Target, bleomycin resistance protein: MKCNKAIPILRMFDYDKAVEFYINWLGFKIDWEHTFEKNTPVYMQISLHGIELHLSEHHGDCSPGAHIHIDCTGLKAFHKEIIDKKYKYNRPGLEKTFYGTWAVTVNDPFFNKITFNEELTEAEKQNDN

Starting nanobody (VHH), with residues numbered sequentially along each chain: AVQLQASGGGFVQPGGSLRLSCAASGFTSDDYTIGWFRQAPGKEREFVSYIRWSTGLTYYEDSVKGRFTISRDNSKNTVYLQMNSLRAEDTATYYCAAREGGRGRLSAENYDYWGQGTQVTVSS

A model of the two together, with the target as the first chain:
Amino acid sequence: MKCNKAIPILRMFDYDKAVEFYINWLGFKIDWEHTFEKNTPVYMQISLHGIELHLSEHHGDCSPGAHIHIDCTGLKAFHKEIIDKKYKYNRPGLEKTFYGTWAVTVNDPFFNKITFNEELTEAEKQNDN
Amino acid sequence: AVQLQASGGGFVQPGGSLRLSCAASGFTSDDYTIGWFRQAPGKEREFVSYIRWSTGLTYYEDSVKGRFTISRDNSKNTVYLQMNSLRAEDTATYYCAAREGGRGRLSAENYDYWGQGTQVTVSS
Repeated sequence: MKCNKAIPILRMFDYDKAVEFYINWLGFKIDWEHTFEKNTPVYMQISLHGIELHLSEHHGDCSPGAHIHIDCTGLKAFHKEIIDKKYKYNRPGLEKTFYGTWAVTVNDPFFNKITFNEELTEAEKQNDN
Repeated sequence: AVQLQASGGGFVQPGGSLRLSCAASGFTSDDYTIGWFRQAPGKEREFVSYIRWSTGLTYYEDSVKGRFTISRDNSKNTVYLQMNSLRAEDTATYYCAAREGGRGRLSAENYDYWGQGTQVTVSS
């Protein structure tokens, strides 16, 4: 068996709130969306900088309250970008973790969390405090 | 009956700007999504942008994001598509379409009402 990637499926309860949070604030794009018929629950793929997520309105696909941890680089620039948009429902901090990373955690409207995480540089480790 | 009238197309040089209008009438509520689609000759119709009328929530296809802006004017029941930094690839017939309900969709098949097209030609 050979696996290529894992794609988390997150529960969403409101398509417009998902677009507002994931696309218009965080900068994900919608890669595709699927319905069995018009005006039925949506299942869609969104992506950002090589990370792919699925969002589902189907209550049988997943439970709300997932926490996704994403290792990345360039987190400070991304943090500045999302703070500069002045999104009124989230204002996440850029915080050092006890295990030697920068982290930014966001909460979507459906009780899911996403933590973006980047290893500290050697200089940043020496400036601990 | 629901009617949509698209207008504002024309000829423009690359880098130029146009503003398309979609005048809407006959809706019994303000809970619609208005979408813009375009179709170049010999190509499939593609999604461009939408706006949710009741909330003003917008979405843009990746190739137009940052260049196109969708907006609404409640007093005129009109949606606008401001197209800046136009490229030859933007040449197409542009259609506005509408659907009822709270779920936005990117597929043309989910839109119930369609306006007449307006031609946009970007050429040097």

All structures and binding effects were computed, and none was measured experimentally.

## Round 1: L57I and G104Y

L57I altered CDR2, where Leu57 lay against target Asp16, Val19 and Glu20, and G104Y altered CDR3, where Gly104 grazed target Tyr15 and Glu33. Owing to these replacements, the predicted complex weakened greatly, and the starting design remained the incumbent. No reliable binding arrangement emerged. Branching near the backbone at position 57 or lost glycine flexibility may have been responsible.

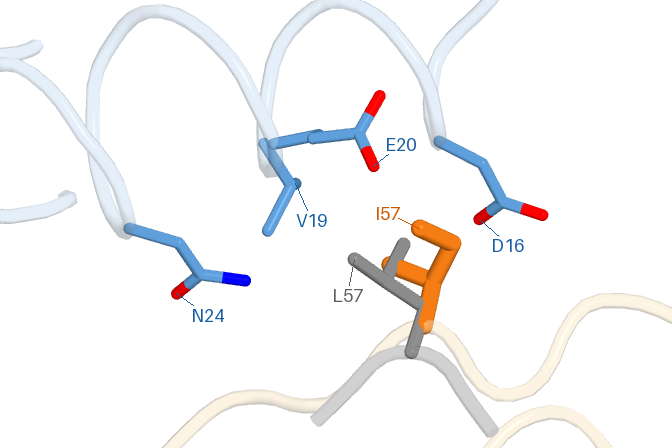
Binder replacement L57I, with the old side chain in gray, the new one in orange, and target Asp16, Val19, Glu20 and Asn24 in blue. In every panel, a dashed line is a polar contact in that particular model; the description keeps to bonds found in a majority of the models.

## Round 2: Y50A and L57I

L57I was next paired with Y50A, at a CDR2 tyrosine that brushed target Tyr15 and Val19. With this pair, predicted binding suffered severely, and the binder could not be placed with confidence. Suspicion fell on isoleucine, which was common to both rounds, although it had not been tested alone.

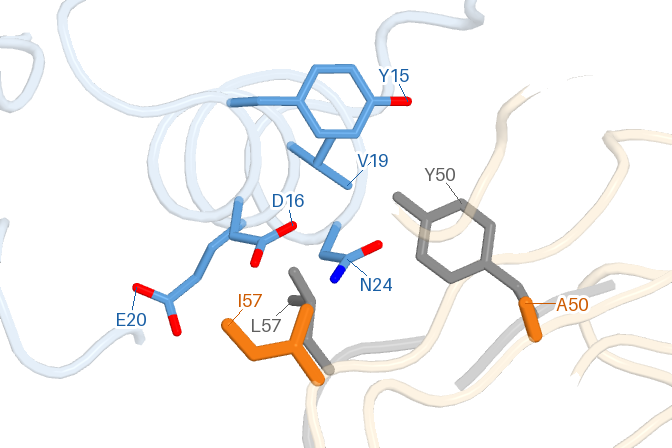
Binder replacements L57I and Y50A with target Tyr15, Asp16, Val19 and Glu20.

## Round 3: Y50N and G104R

Y50N and G104R changed the two binder residues that lightly touched target Tyr15, leaving Leu57 intact. This variant was expected to bind far more weakly than the incumbent. Its placement was uncertain, suggesting that the aromatic ring, the glycine or both mattered more than their slight contacts implied.

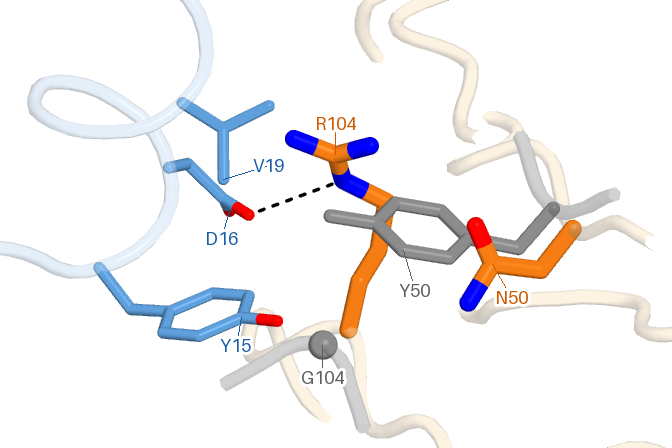
Binder replacements G104R and Y50N with target Tyr15, Asp16 and Val19.

## Round 4: R99A and S107Q

In CDR3, R99A removed an arginine hydrogen-bonded to target Asn39, while S107Q lengthened a serine with no persistent target contact. The variant showed better predicted binding and became the incumbent.

Binder Ala99 made no lasting contact, but Gln107 rested against target Glu33 and hydrogen-bonded to Thr35. Binder Asn110 also gained a hydrogen bond to Thr35, and binder Asp112 settled against target Lys38. Glutamine's longer reach plausibly helped, though the replacements were not separated.

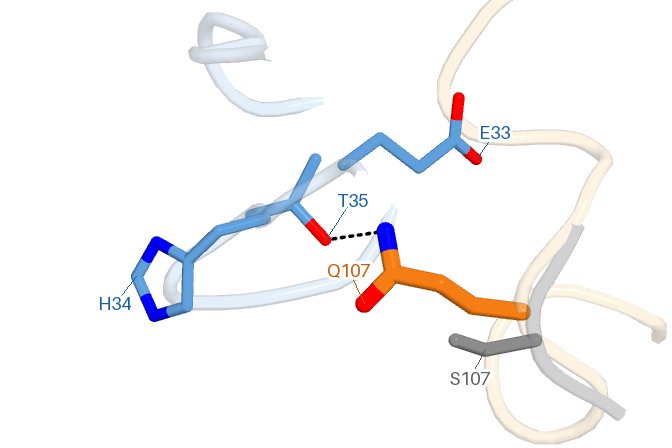
Binder replacement S107Q with target Glu33, His34 and Thr35.

## Round 5: S54K and N110L

S54K changed a CDR2 serine with no regular target partner, and N110L removed the CDR3 amide bonded to target Thr35. The upshot was a variant predicted to bind worse, and it was not kept.

Binder Lys54 found no steady partner, while Leu110 leaned on target Lys38. Binder Arg105 gained a hydrogen bond to target Asn39, but both it and Leu106 lost backbone bonds to target Glu33. Leucine's inability to replace the Thr35 bond may have let CDR3 shift.

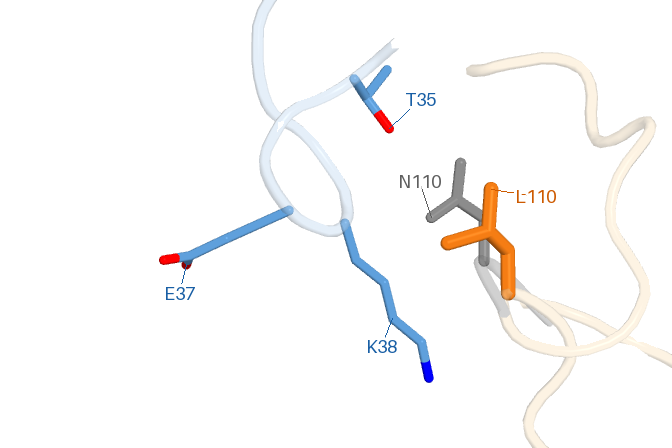
Binder replacement N110L with target Thr35, Glu37 and Lys38.

## Round 6: N110L

N110L alone again removed the amide that engaged target Thr35. Its effect relative to the incumbent was to reduce predicted binding sharply. No dependable pose was obtained. Leucine was therefore unfavorable by itself, although the contacts did not explain why the loss had been milder alongside S54K.

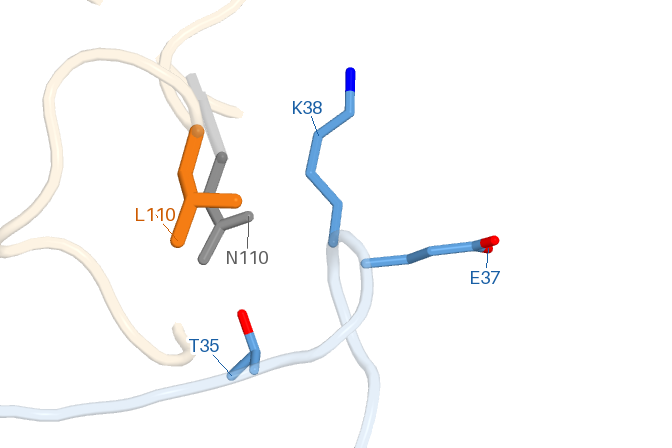
Binder replacement N110L beside target Thr35, Glu37 and Lys38.

## Round 7: Y59I and R103T

Y59I removed a CDR2 ring that covered target Ile23 and Ile30. R103T shortened a CDR3 arginine that lay along target Asn39, Thr40 and Val42 and formed a salt bridge with Glu57. Owing to the pair, the modelled complex weakened, and the incumbent stood.

Binder Ile59 touched target Val19 instead. Binder Thr103 still reached target Val42 and bonded to the Thr40 backbone, but the salt bridge disappeared, as did the binder's bonds to Thr35. Reduced hydrophobic coverage and lost charge were both plausible causes.

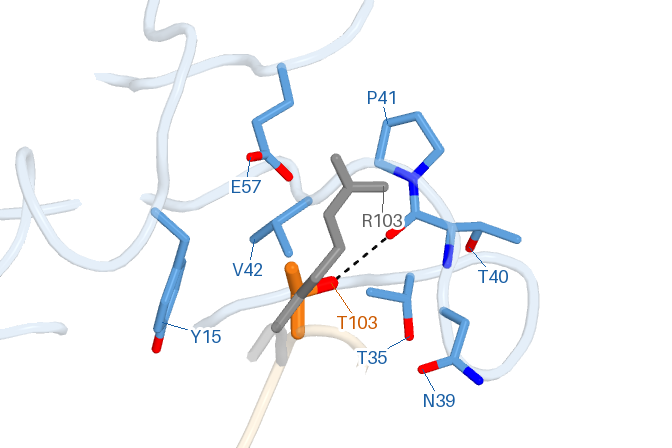
Binder replacement R103T with target Asn39, Thr40, Val42 and Glu57.

## Round 8: N110M

N110M put a flexible, nonpolar side chain in place of the asparagine bonded to target Thr35. Under this replacement, computed binding suffered. Binder Met110 lay against target Lys38, while Asp112 lost its packing there. Binder Gln107 exchanged its Thr35 bond for one to the target Glu33 backbone. Nonpolar contact with Lys38 apparently could not compensate for releasing Thr35.

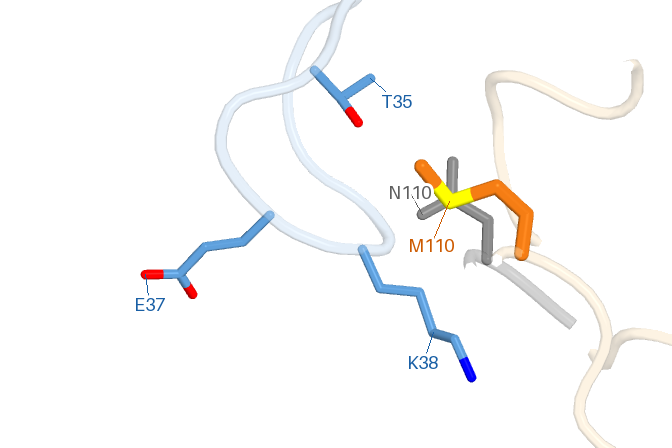
Binder replacement N110M with target Thr35, Glu37 and Lys38.

## Round 9: L106I and Q107P

L106I changed a leucine that contacted target Ile30 and Glu33, and Q107P changed the glutamine that engaged target Glu33 and Thr35. Compared with the incumbent, the variant was expected to bind more weakly.

Binder Ile106 preserved leucine's contacts, including a backbone bond to Glu33. Pro107 only skimmed that target residue, and neither it nor binder Asn110 bonded to Thr35. Proline, rigid and unable to donate a hydrogen bond, was the likelier cause but was not isolated.

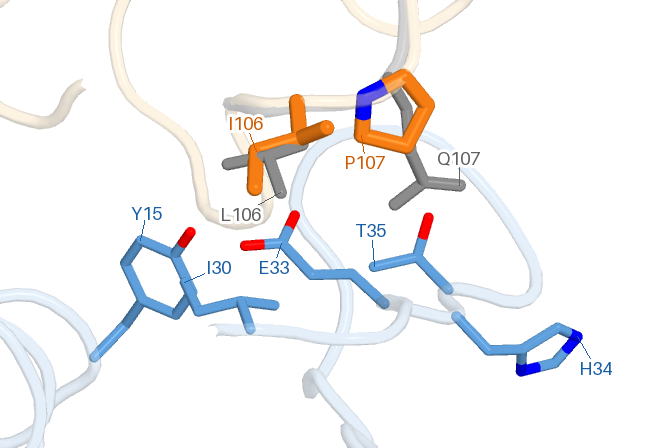
Binder replacements L106I and Q107P with target Ile30, Glu33 and Thr35.

## Round 10: Q107P and N110R

Q107P and N110R replaced the binder amides that hydrogen-bonded to target Thr35. The variant showed much poorer predicted binding and had no trustworthy pose. Proline may have distorted CDR3, and arginine, although polar, may have lacked the geometry to stand in for asparagine.

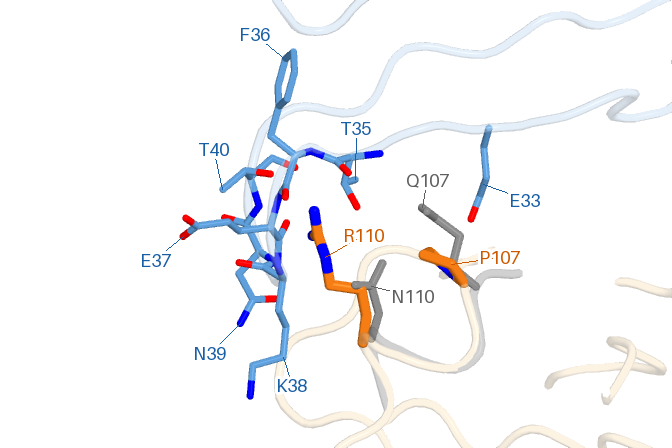
Binder replacements N110R and Q107P, laid onto the earlier design's pose, with target Glu33, Thr35, Glu37 and Lys38.

## Round 11: Y59F and L106E

Y59F removed the hydroxyl from the ring over target Ile23 and Ile30, while L106E introduced a charge where leucine met target Ile30 and Glu33. In short, the variant was predicted to bind far worse. Its contacts could not be assigned reliably. A carboxylate beside hydrophobic Ile30 and acidic Glu33 was probably unfavorable, though a role for the missing hydroxyl was not excluded.

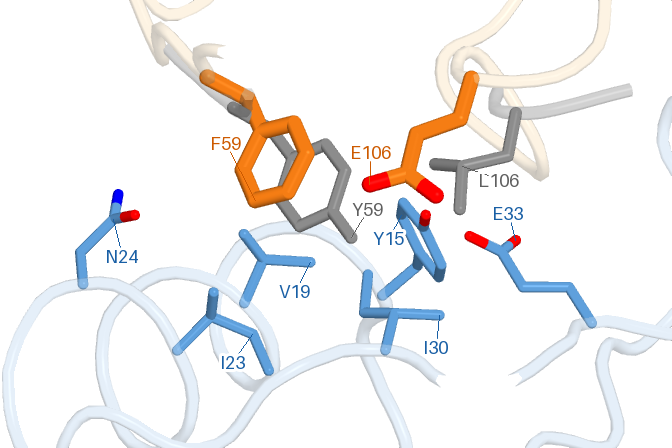
Binder replacements Y59F and L106E with target Ile23, Ile30 and Glu33.

## Round 12: L57Y

L57Y enlarged the leucine seated on the target's helical residues Asp16, Val19 and Glu20. What this did to predicted binding was to reduce it greatly. No convincing arrangement of the complex remained. Together with the isoleucine variants, this suggested that the helix surface required leucine's particular shape as well as its hydrophobicity.

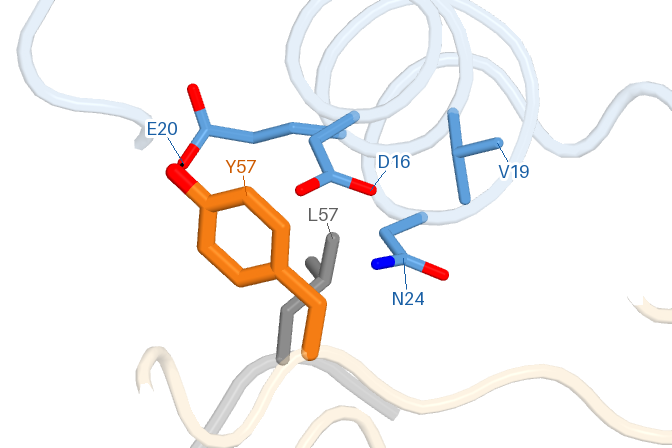
Binder replacement L57Y with target Asp16, Val19, Glu20 and Asn24.

## Round 13: N110Q

N110Q extended the side chain bonded to target Thr35 by one methylene group. Owing to this replacement, the predicted complex weakened. Binder Gln110 made only glancing contact with target Thr35 and Lys38, and binder Gln107 also lost its Thr35 bond. Retaining an amide seemed insufficient unless it was positioned to form the hydrogen bond.

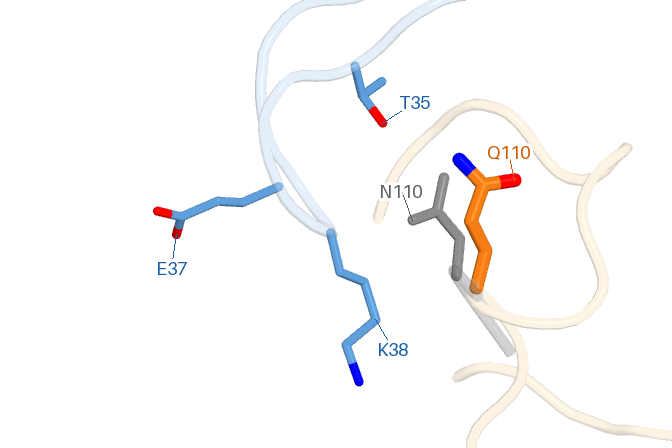
Binder replacement N110Q with target Thr35, Glu37 and Lys38.

## Round 14: T58Y and R103N

T58Y changed a CDR2 residue whose backbone bonded to target Asn24, and R103N removed the arginine paired with target Glu57. For this combination, modelled binding suffered, leaving the incumbent in place.

Binder Tyr58 kept the backbone bond and added packing against Asn24, but Asn103 scarcely reached target Asn39. Binder Arg105 and Leu106 lost their backbone bonds to target Glu33, and Leu106 left target Ile30. Losing the long cationic side chain may have loosened this stretch of CDR3, though T58Y could also have contributed.

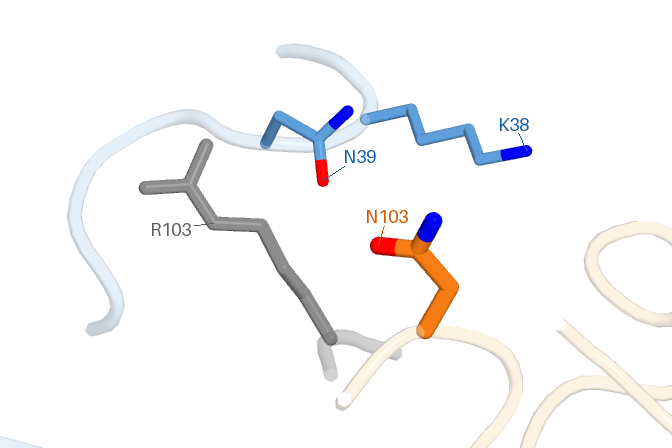
Binder replacement R103N, with the old binder laid onto the new pose, beside target Lys38 and Asn39.

## Round 15: S54K and R105Y

S54K, at the unengaged CDR2 serine, was combined with R105Y. Binder Arg105 had contacted target Tyr15, formed a salt bridge with Asp16 and bonded through its backbone to Glu33. The variant was expected to bind more tightly than the incumbent, and both replacements were carried forward.

Binder Lys54 still had no stable contact. Tyr105 gave up the salt bridge but kept the other interactions and added a backbone bond to target Tyr15, while binder Gln107 gained contact with target His34. The aromatic ring may have seated CDR3 better, but an indirect contribution from lysine remained possible.

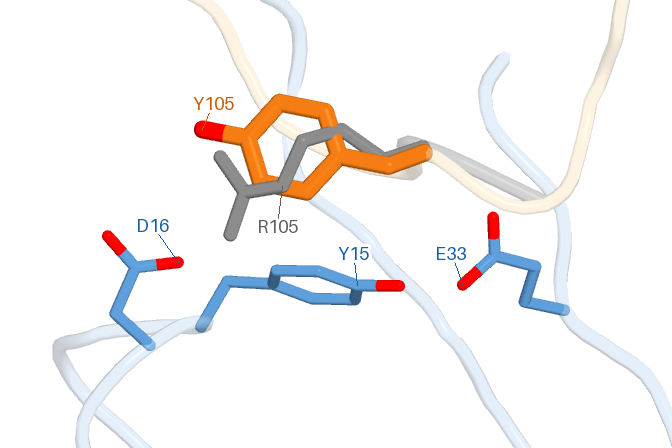
Binder replacement R105Y with target Tyr15, Asp16 and Glu33.

## Round 16: N110Y

N110Y substituted a phenol for the amide bonded to target Thr35. The variant showed better computed binding and became the incumbent.

Binder Tyr110 retained the Thr35 bond, lay against target Glu37 and Lys38, and formed backbone-mediated hydrogen bonds with Lys38. Elsewhere, binder Glu100 and Gly104 gained backbone bonds to target Lys38 and Asp16, respectively, while those from binder Gly102 to target Asn39 and from Tyr105 to target Tyr15 were lost. Binder Arg103 switched its salt bridge from target Glu57 to Glu33. Tyrosine probably suited this target loop by combining packing with the Thr35 bond, which leucine, methionine and glutamine had not done.

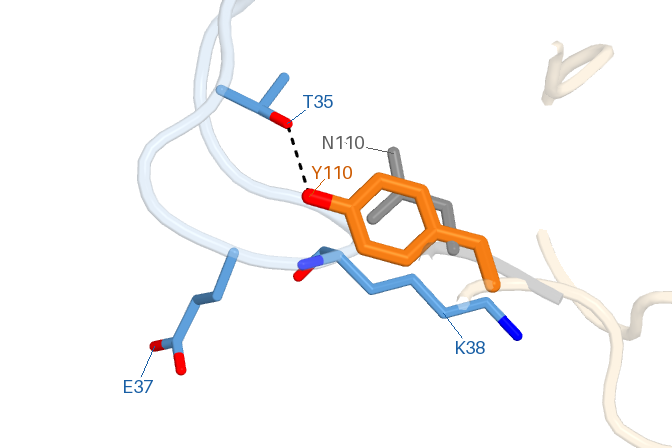
Binder replacement N110Y with target Thr35, Glu37 and Lys38.

## Round 17: R103Q and G104K

R103Q neutralized the arginine that now contacted target Tyr15 and Val42 and paired with Glu33. G104K replaced the glycine whose backbone bonded to target Asp16. The result was a variant predicted to bind far worse, and the incumbent was retained.

Binder Gln103 touched target Thr35, Asn39 and Val42 and bonded to the Asn39 and Thr40 backbones, while binder Lys104 lay along target Glu33, His34 and Thr35. The salt bridge and the Asp16 bond disappeared, as did the Glu100 bond to target Lys38 and binder Tyr105's contacts with target Lys38 and Asn39. The new contacts apparently came at the cost of a better CDR3 arrangement.

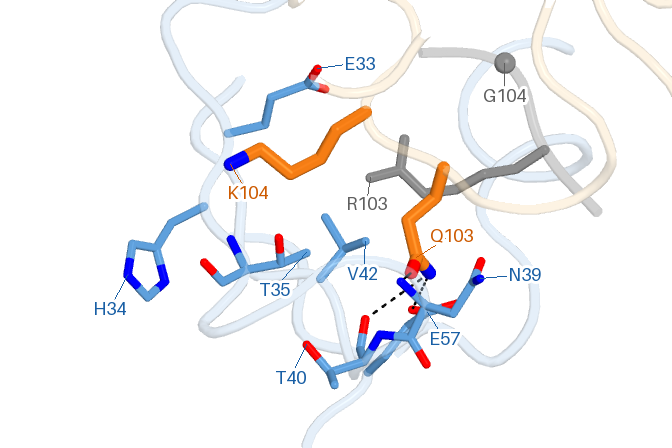
Binder replacements R103Q and G104K, with the old binder laid onto the new pose, beside target Glu33, His34, Thr35, Asn39 and Val42.

## The final design and the target's preferences

The best design came from round 16. It carried S54K, R99A, R105Y, S107Q and N110Y, had a confidently modelled interface, and was predicted to bind far better than the starting nanobody.

Final sequence: AVQLQASGGGFVQPGGSLRLSCAASGFTSDDYTIGWFRQAPGKEREFVSYIRWKTGLTYYEDSVKGRFTISRDNSKNTVYLQMNSLRAEDTATYYCAAAEGGRGYLQAEYYDYWGQGTQVTVSS

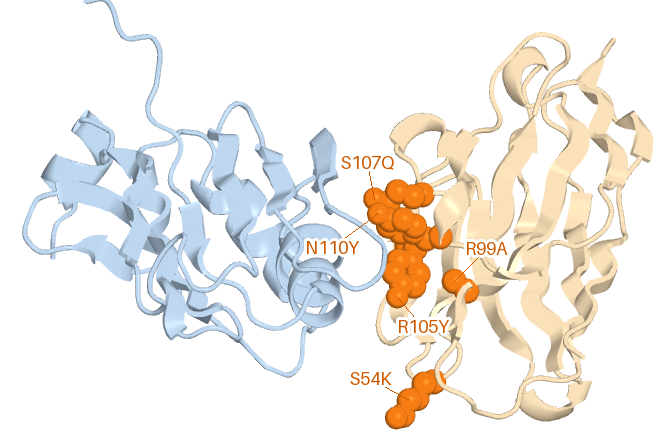
The whole final complex, with the target in pale blue, the binder in pale orange and side chains that differ from the start as orange spheres.

In CDR2, the predictions favored leucine at position 57 against the target helix and tyrosine at 59 over target Ile23 and Ile30. These were supported by binder Arg52, never varied, which paired with target Asp16, and by the Thr58 backbone bond to target Asn24.

In CDR3, they favored a long cationic residue at 103 near the target's acidic groups, glycine at 104 and a hydrophobic residue at 106 against target Ile30. Binder Tyr105 finally engaged target Lys38 and Asn39, Gln107 hydrogen-bonded to target Glu33, and Asp112 formed a salt bridge with target Lys38. The clearest preference was for tyrosine at 110, which supplied both a hydrogen bond to target Thr35 and a ring against Glu37 and Lys38.

The predictions disfavored reshaping binder Leu57 and placing residues at 110 that abandoned target Thr35. Less certainly, because the replacements came in pairs, they also argued against removing binder Tyr50, shortening Arg103, enlarging Gly104, or introducing an acid at 106 or proline at 107.